# Side-chain requirements for a minibinder against an Algibacter DUF3857 protein

An exposed β-strand poses a particular chemical problem. Its backbone offers hydrogen bonds to almost any partner strand, so specific recognition must come from the side chains around it. In the DUF3857 domain-containing protein from Algibacter, these mix aromatic rings with basic groups. All structures and binding effects described here are model predictions and should not be taken as experimental findings.

Target sequence: MKLTSLLLTLCFSLTVFAQDYHFGKVSKEELQEKFNPLDSSASATYLYKYRKSFYEYVEPSGFRLVTEVHERIKIYNQEGFDYATKTNRLSTSGGSDEEIRNLKAYTYHLVNGKVEETKLSKDGIFKTELSKYTNEYKFTMPDIKPGCIVEYKYRVNSPIYI

Starting 91-residue minibinder: MKKIFSLSEILEALGEGVTIEENFDFKNGVKPYAIKYKLTFSKEQSKEILKFLKENLIEIILKENKDFSKEDVKVIKETPKEIIILLRKKK

This is the structural model for those sequences.
């Protein structure tokens, strides 16, 4: 009994760190969770957050610093709704602009025991000029309700000044 | 002997063939419990460069993550092609 409990605990810890989150593969178990078991007062929980940065040649602009972002967030209640909005500040200096590319974003619900999804549309994306040097790229996930999961991924292409 | 102050400056200094990955673990909601940093190099790095990068990376990571302290840092792997650092809160 103790040995099997230790093995399960060890495997559980290893799966948390070694677990690879595939975009779009949101489980019924994640959606069924009504509160964070480690903190029942939590309004939201990041189920996955990942960033990857590197240089890449991007046509026609040349080399760019690329940052790839992937986040999955469980929202438990109305206090957590702020986590359904993502804001990015993008530089516009030097004649070349930071830009967001390949945005994919979905809200997930459990409906009659099935995982249902709602895709982010253009109506949820807001681009605003904050200054001569800064644009704001903001998106608000659709169909937010207590217990939903939001998931998005995108890349930021940042110009390199030579 | 230029000091490096940010992750983007590491990429600038080493250029093409360097990747930085950040994985966040959020056991208690929206504050990370652990962060794993992985630097990968397409070209093998010398032991001197690895030591320099590791030391600067640790300083940068702690500066960017004020909720963590030096005793929360663990070097998981250090080879000519990759550095892995785990930032993990003790309970």
């Amino acid at each position: 009994m103790k040995l099997t409990s230790l093995l399960l605990t060890l495997c559980f810890s290893l799966t948390v760190f070694a677990q690879d989150y595939h975009f779009g593969k949101v489980s019924k178990e994640e959606l069924q969770e009504k509160f964070n078991p480690l903190d029942s007062s939590a309004s939201a929980t990041y189920l996955y957050k990942y960033r990857k940065s590197f240089y890449e040649y991007v046509e026609p602009s040349g080399f760019r610093l690329v940052t790839e972002v992937h986040e999955r967030i469980k929202i438990y209640n109305q206090e957590g709704f702020d986590y359904a909005t993502k804001t990015n500040r993008l530089s516009t200096s030097g004649g070349s602009d930071e830009e967001i590319r390949n945005l994919k974003a979905y809200t997930y619900h459990l409906v009659n025991g099935k995982v249902e999804e709602t895709k982010l549309s253009k109506d949820g994306i807001f681009k605003t000029e904050l200054s001569k040097y800064t644009n704001e790229y903001k998106f608000t996930m659709p169909d937010i309700k207590p217990g939903c999961i939001v998931e998005y991924k995108y890349r930021v292409n940042s110009p390199i000044y030579i | 002997m230029k000091k490096i102050f940010s992750l983007s400056e590491i990429l600038e200094a080493l250029g093409e063939g360097v990747t930085i990955e950040e994985n966040f673990d959020f056991k208690n909601g929206v504050k990370p419990y652990a962060i794993k940093y992985k630097l990968t190099f397409s070209k093998e790095q010398s032991k001197e460069i690895l030591k320099f990068l590791k030391e600067n990376l640790i300083e940068i990571i702690l500066k960017e993550n004020k909720d963590f302290s030096k005793e929360d840092v663990k070097v998981i792997k250090e080879t000519p092609k990759e550095i892995i650092i785990l930032l993990r809160k003790k309970k």

The binder's first strand pairs with the target strand running from Lys49 to Ser53. Its first helix lies against target Tyr55, and the loop after the strand reaches target Tyr46. Every substitution is made in the binder, and each variant is compared with the incumbent, the best design so far.

## 1. Position 18

Valine 18 to leucine receives a neutral predicted verdict. Both residues, in the first strand, only graze target Ser53, Phe54 and Tyr55, so the extra carbon finds no new surface. The starting design remains the incumbent.

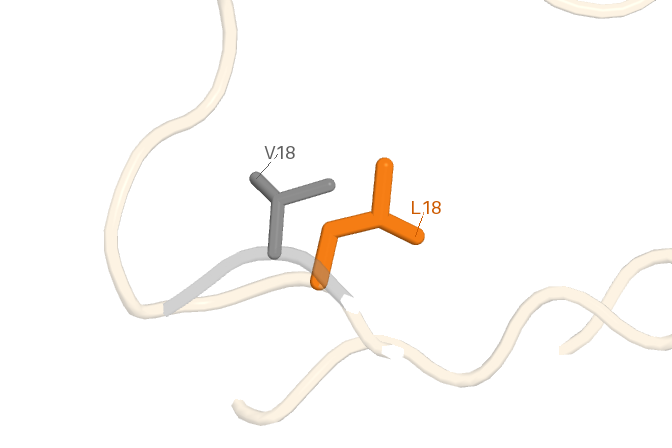
Valine 18 to leucine, with the old side chain gray and the new one orange; target residues, blue in these close-ups, are too distant to be drawn here. Dashes in these pictures mark polar contacts in a single prediction; only those that persist from model to model count as bonds in the text.

## 2. Position 28

Asparagine 28 to aspartate is predicted to be binding-neutral. The loop asparagine skims target Asn36, Leu38 and Asp39, and its replacement brings a like charge near Asp39. Solvent may screen the repulsion at this peripheral position. Asn28 stays.

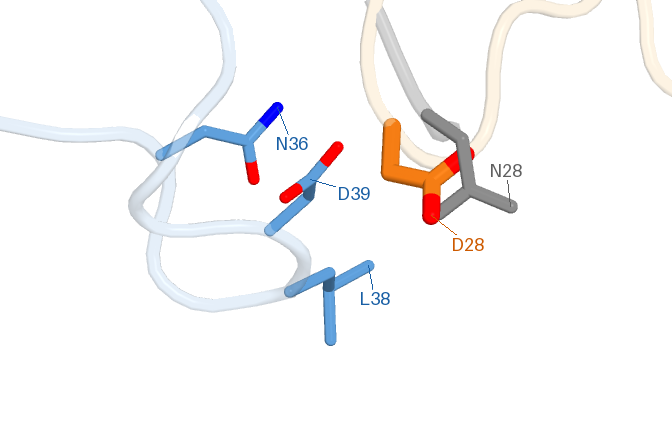
Asparagine 28 to aspartate, with target Asn36, Leu38 and Asp39.

## 3. Positions 23, 24 and 29

Under asparagine 23 to histidine, phenylalanine 24 to methionine and glycine 29 to threonine, predicted binding is worse. In the strand, His23 still lies on target Tyr50 and adds hydrogen bonds to Asp20 and Tyr48, while Met24 preserves the pairing with target Lys49. In the loop, Thr29 trades glycine's backbone bond with target Tyr46 for one to Thr45 and a contact with Leu38.

The pose shifts, making some contacts and breaking others, so new hydrogen bonds do not guarantee an improvement. No substitution can be singled out, and none is kept.

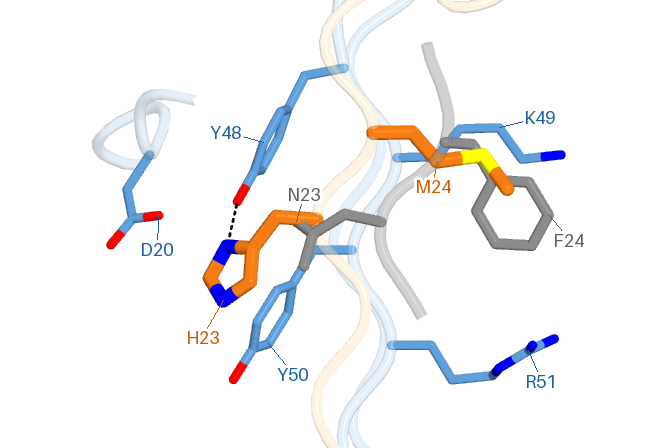
Asparagine 23 to histidine and phenylalanine 24 to methionine, with target Asp20, Tyr48, Lys49, Tyr50 and Arg51.

## 4. Positions 20, 29 and 86

This variant combines isoleucine 20 to methionine, glycine 29 to alanine and leucine 86 to proline; predicted affinity falls far below the incumbent's. Met20 maintains backbone pairing with target Ser53, but Ala29 loses the bond to target Tyr46, and Pro86 gives up leucine's contact with target Phe17. Proline lacks an amide hydrogen and may also disrupt the binder's fourth strand. The variant is discarded.

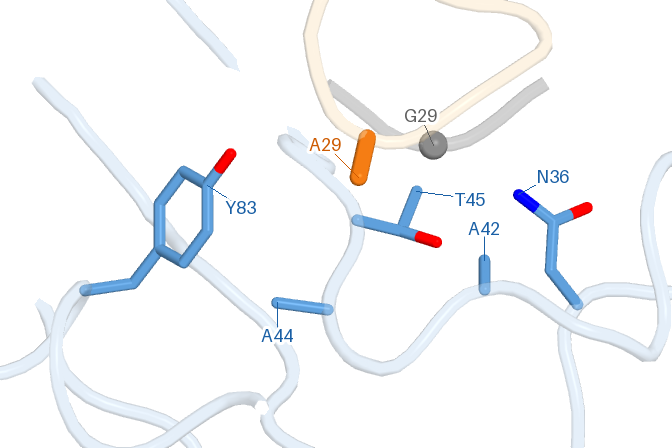
Glycine 29 to alanine, with target Asn36, Ala42, Ala44, Thr45 and Tyr83.

## 5. Position 30

For valine 30 to alanine, the predicted verdict is neutral. The loop valine rests on target Ala44, Tyr46 and Tyr83, whereas alanine only brushes Tyr83. Binder Gly29 also loses its bond to target Tyr46, which suggests that this loss alone does not explain the preceding two results. Val30 stays.

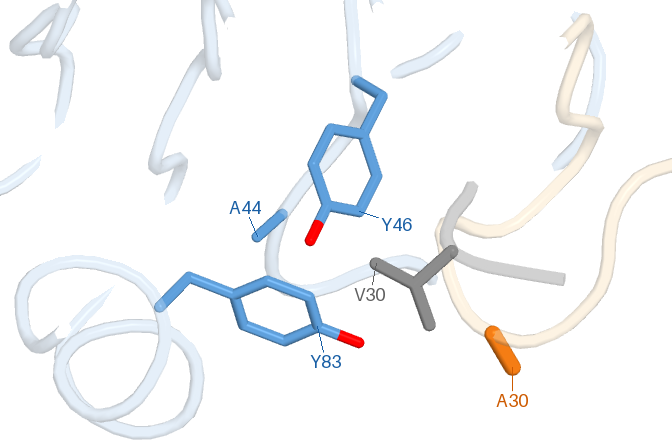
Valine 30 to alanine, with target Ala44, Tyr46 and Tyr83.

## 6. Positions 15, 21 and 27

Glycine 15 to histidine, glutamate 21 to alanine and lysine 27 to arginine together are a large predicted loss. In the loops, His15 gains packing on target Tyr55 and Phe63, and Arg27 keeps the contact with target Leu38. In the strand, Ala21 still touches target Tyr50 but loses glutamate's hydrogen bond to it and the contact with Lys52. The pose shifts, plausibly through this loss or the added bulk at position 15. The incumbent stands.

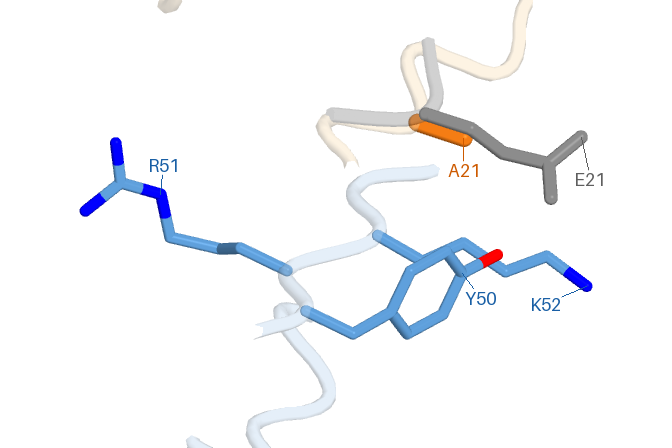
Glutamate 21 to alanine, with target Tyr50, Arg51 and Lys52.

## 7. Positions 18, 22 and 34

Under valine 18 to alanine, glutamate 22 to aspartate and alanine 34 to lysine, predicted binding is essentially unaffected. Position 18 remains marginal, and the shorter Asp22 preserves both backbone pairing and the salt bridge with target Arg51. Lys34, in the second strand, loses alanine's contact with target Phe17. Gains elsewhere, including a salt bridge from binder Glu64 to target Arg51, may compensate. Nothing is carried forward.

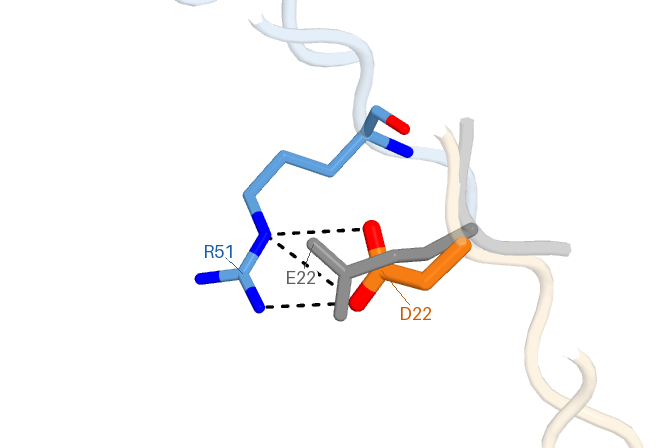
Glutamate 22 to aspartate, with target Arg51.

## 8. Position 20

This variant carries isoleucine 20 to methionine alone; predicted affinity roughly matches the incumbent's. Pairing with target Ser53 persists, and binder Leu11 picks up target Leu65. The large loss in variant 4 therefore probably involves Ala29, Pro86 or both. Ile20 stays.

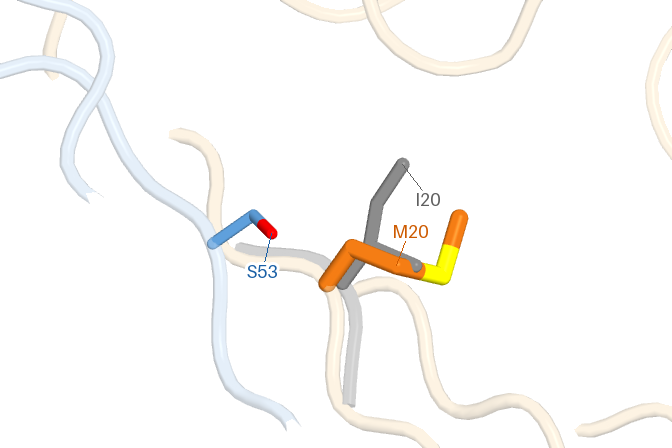
Isoleucine 20 to methionine, with target Ser53.

## 9. Positions 11, 23 and 28

For leucine 11 to phenylalanine, asparagine 23 to phenylalanine and asparagine 28 to glycine, the predicted verdict is a gain. On the first helix, Phe11 extends leucine's contacts with target Ser53 and Tyr55 to Phe54 and Leu65, and adds a backbone hydrogen bond to Tyr55. Phe23 touches target Phe17 as well as Tyr50, and the backbone of Gly28 bonds to target Asn36.

Broad rings probably suit these hydrophobic patches by covering more of them, although the contributions are not separated. This variant becomes the incumbent.

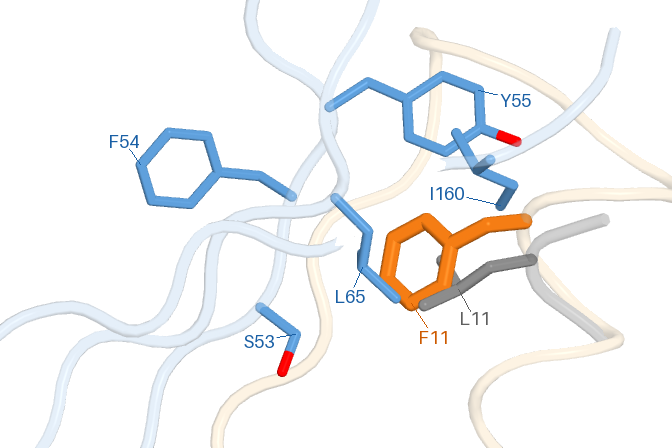
Leucine 11 to phenylalanine, with target Ser53, Phe54, Tyr55, Leu65 and Ile160.

## 10. Positions 11, 25 and 28

Phenylalanine 11 to tyrosine, aspartate 25 to lysine and glycine 28 to lysine together are a large predicted loss. Tyr11 gains a hydrogen bond to the backbone of target Ser53 but loses Phe54. Position 25, in the strand, moves from target Phe17 to Val16, and Lys28 exchanges the bond to target Asn36 for contact with Asp39. Placing a hydroxyl and a long charged chain against hydrophobic surface may be costly. None is retained.

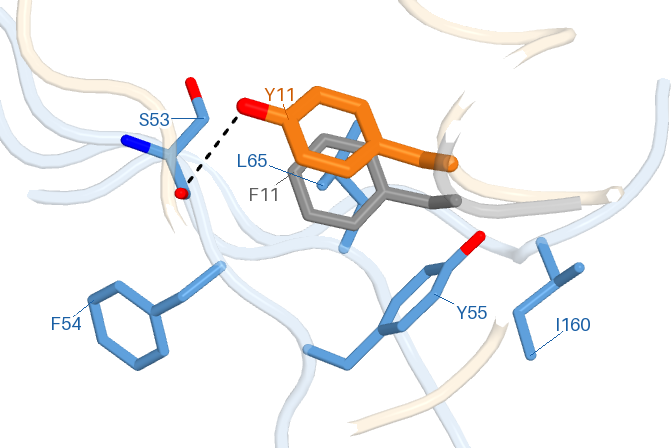
Phenylalanine 11 to tyrosine, with target Ser53, Phe54, Tyr55, Leu65 and Ile160.

## 11. Position 20

Under isoleucine 20 to glutamine, predicted binding is far worse. Isoleucine pairs with target Ser53, but the variant cannot be placed reliably, so its contacts are unknown. Since the similarly sized methionine is tolerated, polarity is the likely problem: a hydrophobic side chain may be needed to hold this strand in place. Ile20 stays.

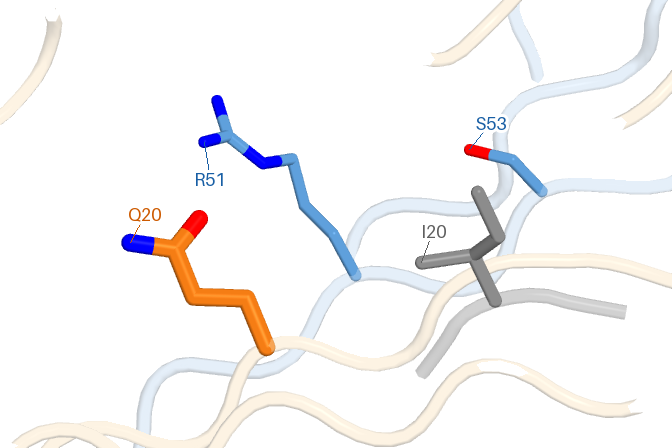
Isoleucine 20 to glutamine, laid onto the incumbent's pose, with target Arg51 and Ser53.

## 12. Position 27

This variant changes lysine 27 to glutamate; predicted affinity is about level with the incumbent's. Lysine skirts target Phe12 and Leu38, and glutamate settles against Leu38. Neither forms a salt bridge with the target, which may explain why charge reversal matters little. Lys27 stays.

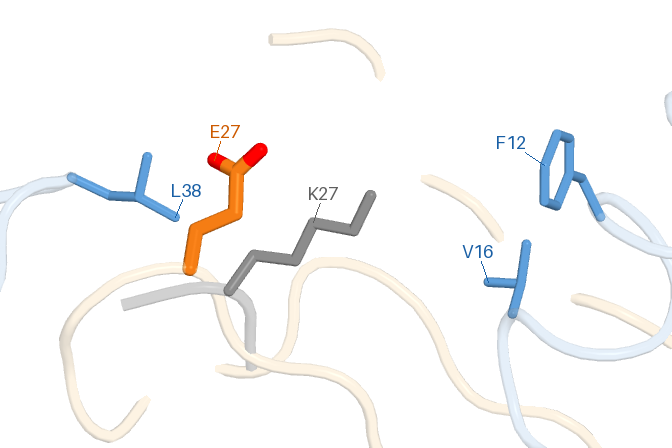
Lysine 27 to glutamate, with target Phe12, Val16 and Leu38.

## 13. Positions 21, 22 and 23

For glutamate 21 to serine, glutamate 22 to glutamine and phenylalanine 23 to tyrosine, the predicted verdict is a large loss. Ser21 still bonds to target Tyr50 but no longer reaches Lys52. Gln22 keeps only its backbone pairing with target Arg51, losing the packing and salt bridge, and Tyr23 retains target Tyr50 but loses Phe17. Removing two acids from a basic stretch is a plausible cause, as is the lost ring contact. The incumbent stands.

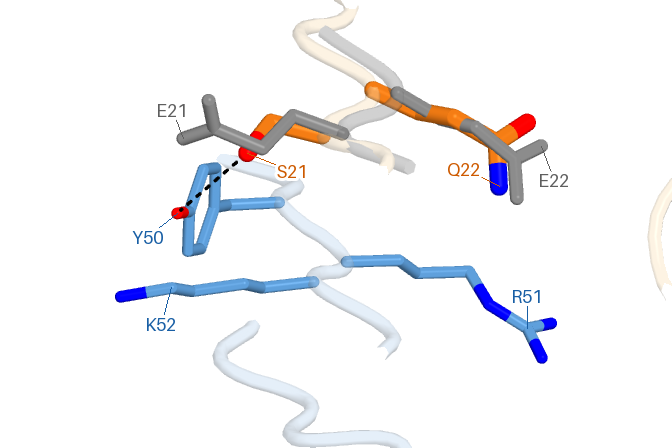
Glutamate 21 to serine and glutamate 22 to glutamine, with target Tyr50, Arg51 and Lys52.

## 14. Positions 21, 27 and 34

Glutamate 21 to lysine, lysine 27 to arginine and alanine 34 to valine together are predicted to weaken binding greatly. Lys21 loses the hydrogen bond to target Tyr50 and places a positive charge against Lys52. Arg27 lies on target Phe12 and Leu38 and bonds to Asn36, while binder Gly28 loses that partner. Val34 keeps the contact with target Phe17.

Every variant replacing Glu21 fares much worse, which implicates this acid, although none isolates it. This one is also discarded.

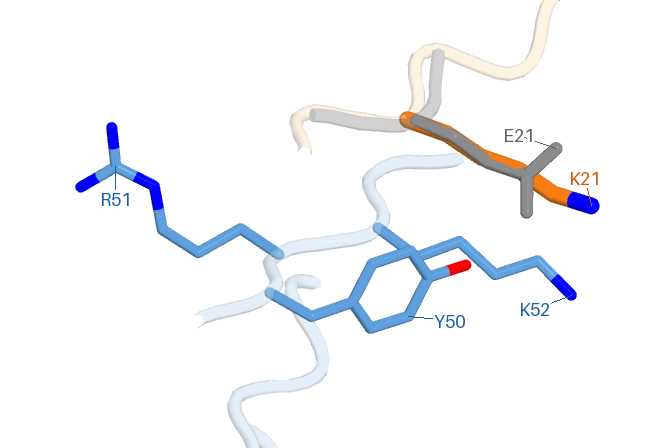
Glutamate 21 to lysine, with target Tyr50, Arg51 and Lys52.

## 15. Positions 8, 24 and 51

Under serine 8 to arginine, phenylalanine 24 to tyrosine and lysine 51 to glutamate, predicted binding is better. Where serine hardly reaches target Leu65 from the first helix, Arg8 lies against it and bonds to the backbone of target Pro159. Tyr24 keeps the same pairing and packing with target Lys49, and position 51, in the second helix, has no persistent target contact before or after. Arginine's reach is the most visible explanation, but it is not tested alone. All three enter the incumbent.

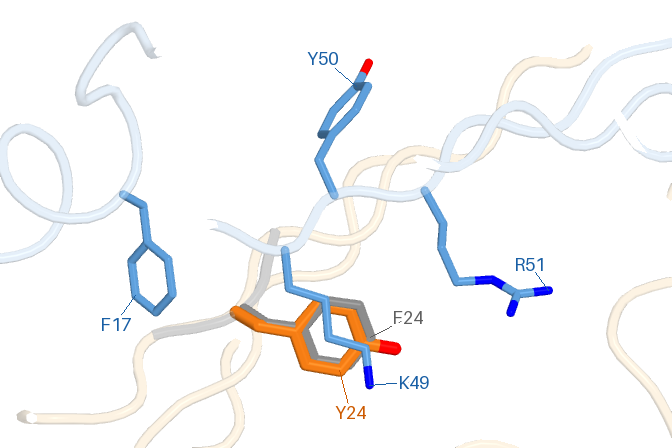
Phenylalanine 24 to tyrosine, with target Phe17, Lys49, Tyr50 and Arg51.

## 16. Position 25

This variant changes aspartate 25 to alanine; predicted affinity rises above the incumbent's. Aspartate touches only target Phe17, whereas alanine contacts both Val16 and Phe17. A methyl group probably fits this nonpolar patch without the cost of stripping water from a carboxylate, a reading consistent with the poor result of the variant containing Lys25. Ala25 is adopted.

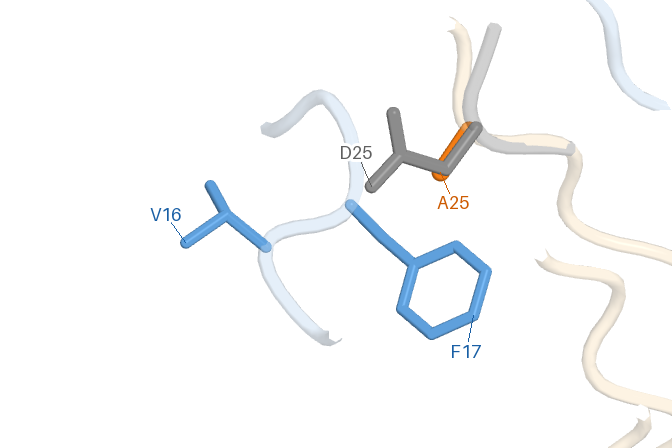
Aspartate 25 to alanine, with target Val16 and Phe17.

## 17. Position 33

For tyrosine 33 to tryptophan, the predicted verdict is neutral. In the second strand, tyrosine grazes target Thr15 and Val16, and tryptophan packs against Val16. The added contact brings no evident benefit, so Tyr33 stays.

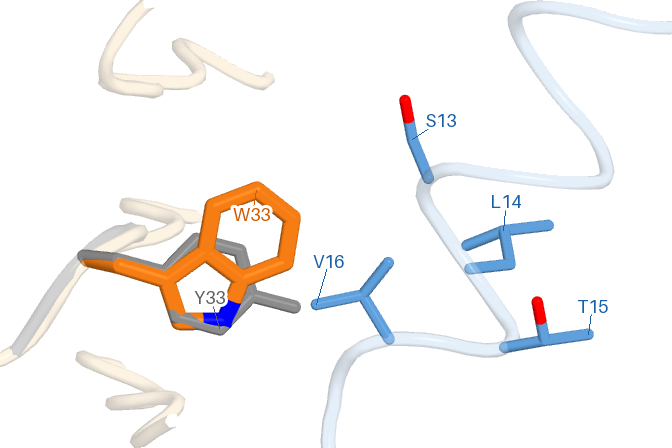
Tyrosine 33 to tryptophan, with target Ser13, Leu14, Thr15 and Val16.

## The resulting design and the demands of the site

The best design is variant 16, which carries Arg8, Phe11, Phe23, Tyr24, Ala25, Gly28 and Glu51. It is predicted to bind far better than the starting design, and its interface is modelled with confidence.

Final sequence: MKKIFSLREIFEALGEGVTIEEFYAFKGGVKPYAIKYKLTFSKEQSKEILEFLKENLIEIILKENKDFSKEDVKVIKETPKEIIILLRKKK

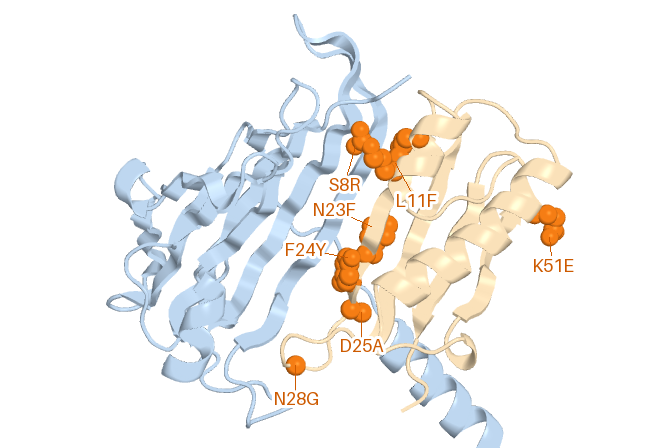
The final complex, with the target pale blue, the binder pale orange and the side chains that differ from the start as orange spheres.

The predictions favor a binder strand that pairs through positions 20, 22 and 24 with target Ser53, Arg51 and Lys49. Along it, they favor a hydrophobic residue at 20, glutamate at 21 beside target Tyr50 and Lys52, an acid at 22 facing target Arg51, and an aromatic ring at 24. Around target Phe17 they favor nonpolar side chains: phenylalanine at 23, alanine at 25 and the original leucine at 86. On the helix, they favor phenylalanine at 11 against target Phe54, Tyr55 and Leu65, with arginine at 8 reaching target Pro159. The better designs also have glycine at 28 and 29. Apart from the preferences at 20 and 25, these conclusions rest on combined substitutions.

Binder positions 18, 27, 30 and 33 tolerate the single substitutions tried. The predictions argue against glutamine at 20 and charge at 25 and, less directly, against replacing Glu21, adding hydroxyls to the rings at 11 and 23, or putting proline at 86.